Biochemist: How does a binder cover a mostly helical surface where greasy side chains lie among serines, histidines and charged groups? That is the problem with this bacterial STAS domain-containing protein.

The target is: MSLKTRNKDGILIFDIDGDDLATFKDDLRIIIEEAAKKTNKIIINLKELQNINSHLIGVISSSKRMLSGLHGDLVVINASEKIQNIFKVVHLDKIIKITTSESEAVSYLKKI

The starting minibinder is: MTKEELVEEVIRELAKELGYSYDEVDWDKAQDEFDDLMEEFPSDDPDIITIFIRLAFLEAQNLFYNANF

Structural biologist: Every structure and every effect on binding we discuss is computed, with nothing measured. Each variant is compared with the parent, the best design up to that point.

Biochemist: What do S43T and Y65N do? Binder Ser43 hydrogen-bonds to target Arg65, while Tyr65 has no lasting partner.

Structural biologist: The variant ranks better and becomes the parent. Thr43 loses that bond, but Asn65 settles against target Asn51. The new loop contact may help, though neither substitution is tested alone.

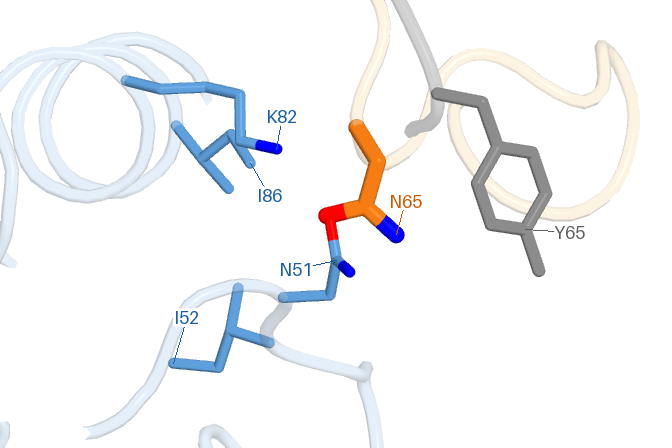
Y65N near target Asn51 and Ile52, with the old side chain gray, the new one orange and target residues blue. Here and below, any dashes link polar atoms that lie close in one sampled model; a bond that most other predictions lack is treated as absent in the text.

Biochemist: And F41K with R54K? Phe41 covers target Arg29, His55, Gly58, Val59 and Ser62. Arg54 lies against target Val90 and hydrogen-bonds to His91 and the Val89 backbone.

Structural biologist: Computed binding goes down sharply. Lys41 keeps only target Arg29 and Ser62, and Lys54 loses the backbone bond. Trading an aromatic ring for a positive charge beside Arg29 is probably costly.

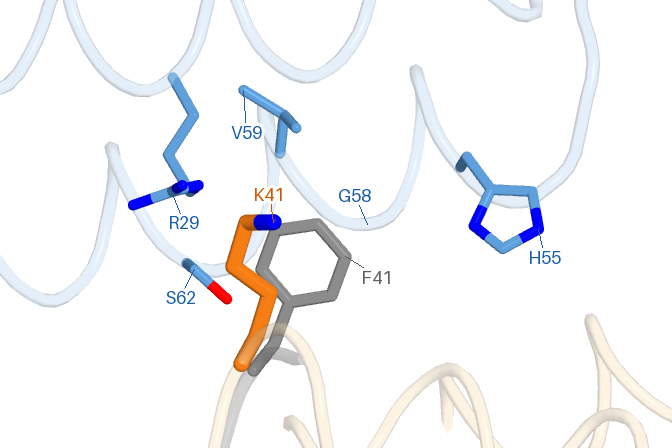
F41K among target Arg29, His55 and Ser62.

Biochemist: What about F64S and N65L? Phe64 touches target Ile52, Asn53, Ser54, Ile57 and Ile86, and Asn65 touches Asn51.

Structural biologist: That ranks worse. Ser64 holds none of those contacts. Leu65 reaches target Asn53 and Ile86, but apparently cannot replace the lost nonpolar surface.

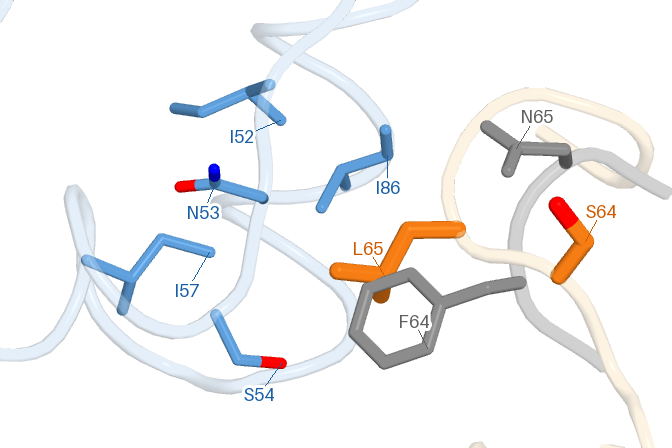
F64S and N65L near target Asn53 and Ile86, with the old binder laid onto the new pose.

Biochemist: Suppose R54K comes with D47G, removing a side chain that rests on target Ile95?

Structural biologist: The ranking is essentially unchanged, so the parent stays. Gly47 leaves Ile95, and Lys54 keeps target Val90 and His91 without the backbone bond. Both losses seem tolerable, which points to F41K as the earlier problem.

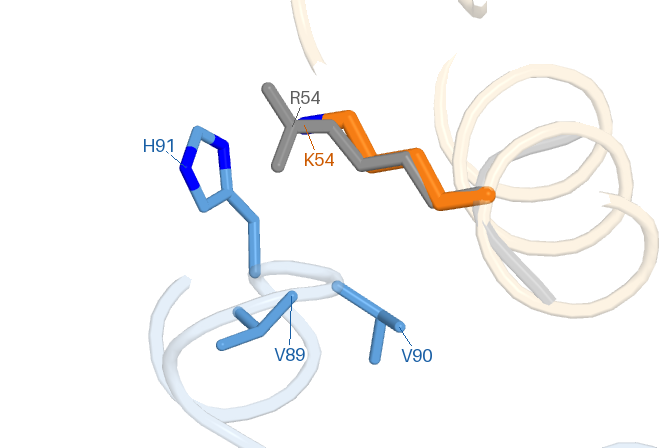
R54K beside target Val89, Val90 and His91.

Biochemist: Take F41Y, F52L and L55R. In the binder's third helix, Phe52 lies over target Gly58, and Leu55 meets Ser54, Ile57 and Val90.

Structural biologist: Together they are predicted to impair binding greatly. Tyr41 loses target His55 and Val59, and Leu52 has no stable contact. Arg55 gains hydrogen bonds to target Ser54, but these may not repay placing a charge beside Ile57 and Val90.

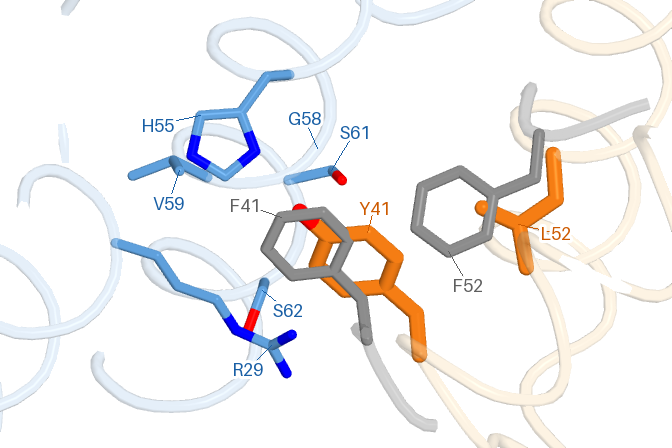
F41Y and F52L around target His55, Gly58 and Val59.

Biochemist: How about D45W, R54S and L58N? Asp45 grazes target Arg65, Arg54 bonds to Val89 and His91, and Leu58 covers Val89 and Val90.

Structural biologist: The variant ranks far worse. The binder cannot be placed reliably, so there are no new contacts to read. Short polar side chains plausibly cover the two valines poorly, but the tryptophan could also contribute.

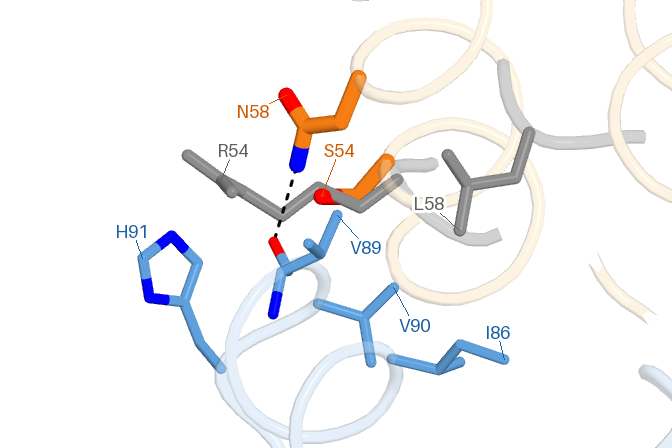
R54S and L58N by target Val89, Val90 and His91.

Biochemist: And L58I at those same valines, with E9A, where Glu9 in the first helix has no steady contact?

Structural biologist: Computed binding goes up, and both carry forward. Ala9 stays out of contact, Ile58 only brushes the valines, and binder Asn65 leaves target Asn51. The contacts do not explain this gain.

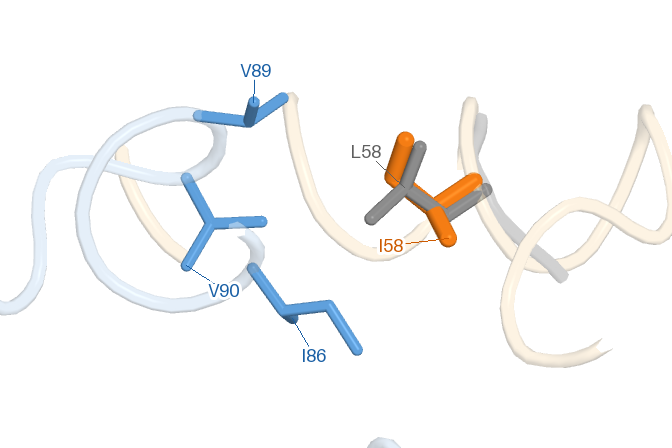
L58I near target Ile86, Val89 and Val90.

Biochemist: What of F41I, L55Q and F69Y? Phe41 now covers target His55, Gly58, Val59 and Ser62; Leu55 meets Ser54, Ile57 and Val90; terminal Phe69 touches Ile86 and Val89.

Structural biologist: They rank much worse. On the target, Ile41 retains only Gly58, Gln55 bonds to the Ser54 backbone but loses Val90, and Tyr69 loses Val89. Thinner hydrophobic coverage in all three places is the likely cause.

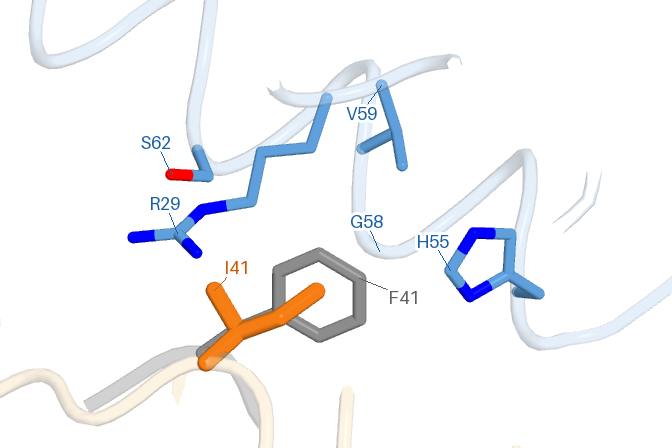
F41I facing target His55, Gly58, Val59 and Ser62.

Biochemist: Consider Q31F, I58L and F64L. Gln31 in the second helix has no regular partner, Ile58 skims the target valines, and Phe64 spans target Ile52, Asn53, Ser54, Ile57 and Ile86.

Structural biologist: This set is predicted to improve binding and gives the new parent. Leu58 regains the valines, while Leu64 touches just Asn53 and Ile86. Binder Asn65 recovers target Asn51 and hydrogen-bonds to the Ile52 backbone, and binder Phe52 adds target Ser61. Perhaps the smaller leucine lets the loop settle, but the credit cannot be divided.

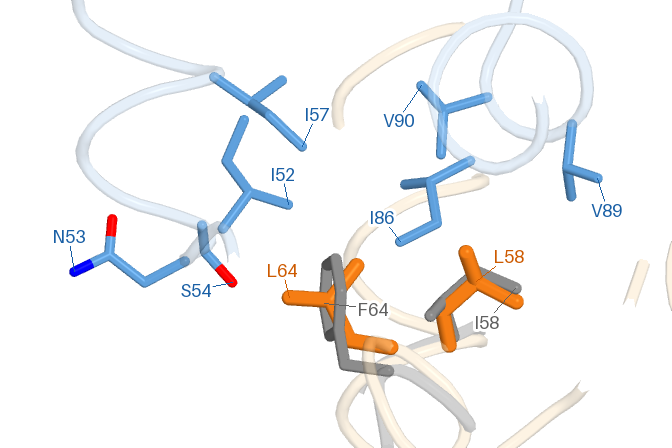
F64L and I58L near target Asn53, Ile86, Val89 and Val90.

Biochemist: What happens with D45W and L64A? Asp45 now forms a salt bridge with target Arg65, and Leu64 has those Asn53 and Ile86 contacts.

Structural biologist: Computed binding goes down steeply, and no dependable arrangement emerges. Tryptophan cannot form the salt bridge and alanine offers little surface, so either could be responsible.

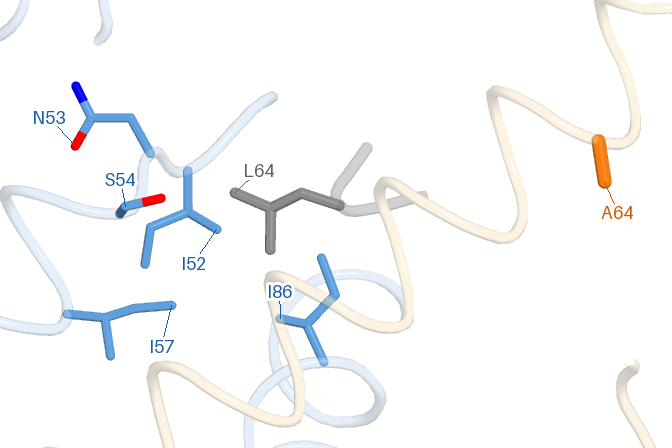
L64A near target Asn53 and Ile86, with the variant laid onto the earlier design's pose.

Biochemist: And L14V with N65R? Leu14 just reaches target Val89, while Asn65 engages Asn51 and the Ile52 backbone.

Structural biologist: It ranks about level, and neither is kept. Val14 still grazes Val89, and Arg65 makes no lasting contact. That suggests the asparagine's interactions are dispensable.

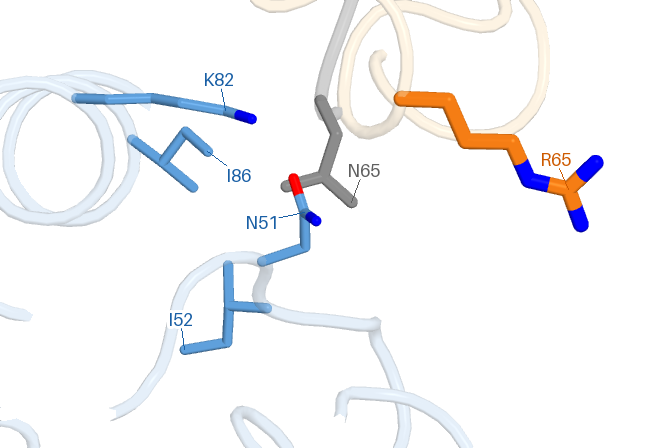
N65R beside target Asn51 and Ile52.

Biochemist: How do I51F, F52Y and L64M fare? Ile51 sits among target Val90, His91, Leu92 and Ile95, Phe52 on Gly58 and Ser61, and Leu64 on Asn53 and Ile86.

Structural biologist: They rank far worse. Phe51 trades target His91 for Ile57 and Ser61, Tyr52 leaves its patch to hydrogen-bond with target Arg65, and Met64 adds target Ile52. Binder Asp45, Asp47 and Ile48 all lose packing, so the added bulk may displace the start of the third helix.

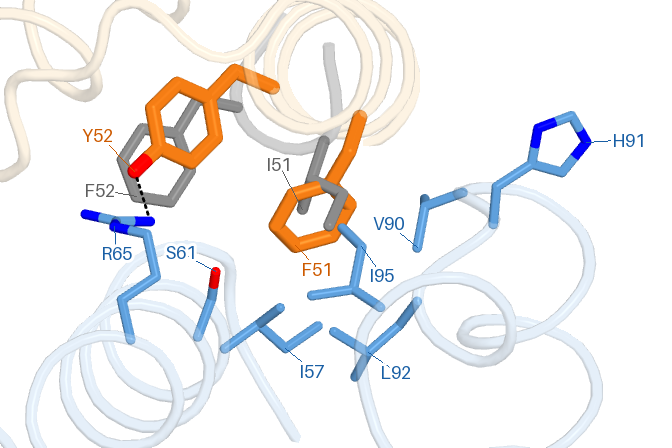
I51F and F52Y among target Ser61, Arg65, Val90 and Leu92.

Biochemist: What if the same Ile51 and Leu64 sites get I51Y and L64F?

Structural biologist: The pair is predicted to impair binding severely. Tyr51 shifts contacts as Phe51 does, and binder Asp45 and Asp47 again lose packing. Phe64 recovers the contacts it has in earlier parents, so an oversized ring at 51 is the likelier culprit.

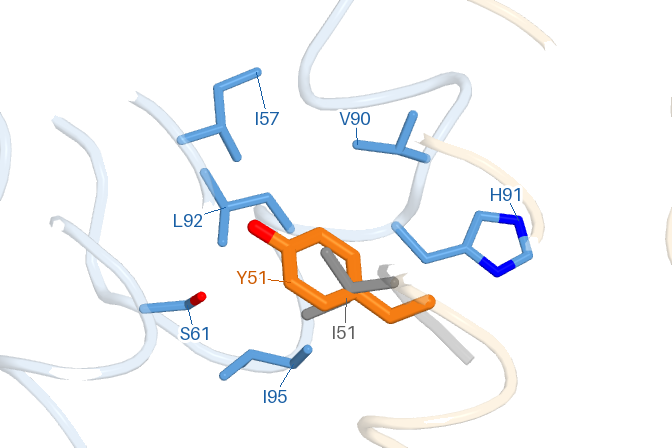
I51Y among target Ile57, Val90, Leu92 and Ile95.

Biochemist: Then E40D with L58F? Glu40 forms a salt bridge with target Arg29 and a hydrogen bond with His55, though close to Asp26. Leu58 covers the target valines.

Structural biologist: Computed binding goes down. Asp40 scarcely reaches Arg29 or His55, presumably because it is one carbon shorter. Phe58 keeps the valines, but binder Phe69 loses target Asn85 and Ile86, so both substitutions may contribute.

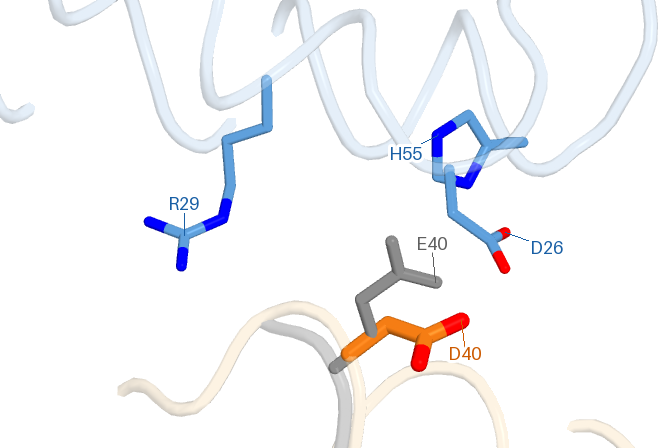
E40D near target Asp26, Arg29 and His55.

Biochemist: What about R54Q and L55P? Arg54 bonds to target Val89 and His91, and Leu55 rests on Ser54, Ile57 and Val90.

Structural biologist: That variant ranks much worse, with no trustworthy placement on the target. Proline lacks the backbone hydrogen a helix needs and probably distorts this one, although its effect is not isolated.

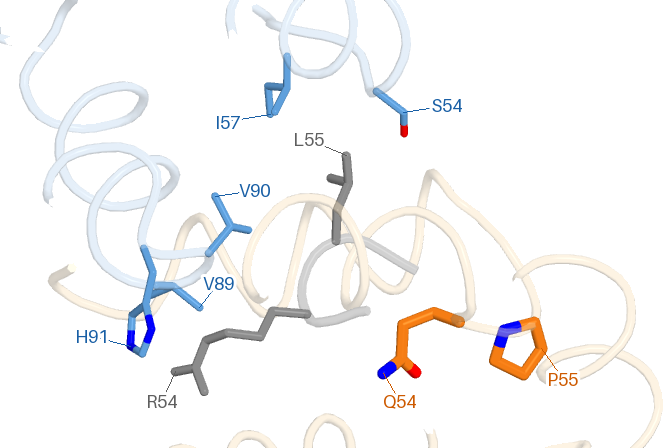
R54Q and L55P near target Ile57, Val90 and His91, with the variant laid onto the earlier design's pose.

Biochemist: And I51V, F52M and L64Y? Ile51 contacts target Val90, His91, Leu92 and Ile95; Phe52, Gly58 and Ser61; Leu64, Asn53 and Ile86.

Structural biologist: The result ranks worse. Val51 loses His91 and Leu92, and Met52 only skims its patch. Tyr64 keeps both partners, but binder Asn65 loses its own. Looser packing along the third helix is a plausible reason.

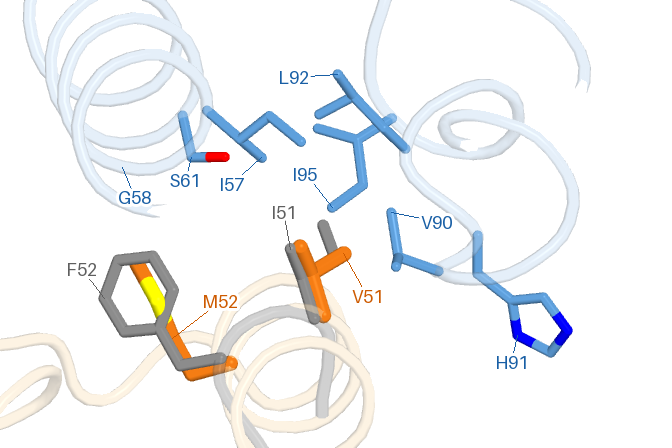
I51V and F52M by target Gly58, Ser61, Val90 and Leu92.

Biochemist: Which design ranks best overall?

Structural biologist: The one carrying E9A, Q31F, S43T, F64L and Y65N, with Leu58 restored. It ranks far better than the start, and its interface is predicted with confidence.

Its sequence is: MTKEELVEAVIRELAKELGYSYDEVDWDKAFDEFDDLMEEFPTDDPDIITIFIRLAFLEAQNLLNNANF

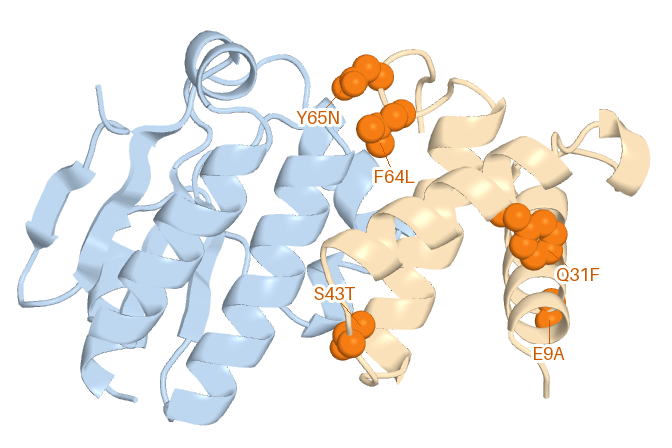
The final complex, with the target pale blue, the binder pale orange and side chains that differ from the start as orange spheres.

Biochemist: So what does this target want from a binder?

Structural biologist: The predictions favor nonpolar side chains of well-matched size. Binder Phe41 and Phe52 cover the helix around target Gly58, Ile51 fits beside target Leu92 and Ile95, and Leu55 and Leu58 cover target Ile57, Val89 and Val90. Isoleucine also serves at binder position 58, and leucine or phenylalanine at 64.

Around that core, they favor binder Glu40 and Asp45 facing target Arg29 and Arg65, and arginine or lysine at 54 reaching target His91. Binder positions 47 and 65 look forgiving.

Since the substitutions come in groups, the warnings are inferences: avoid replacing Phe41, putting rings at 51, placing polar residues or proline at 55, shortening Glu40, putting tryptophan at 45, or shrinking 64 to serine or alanine.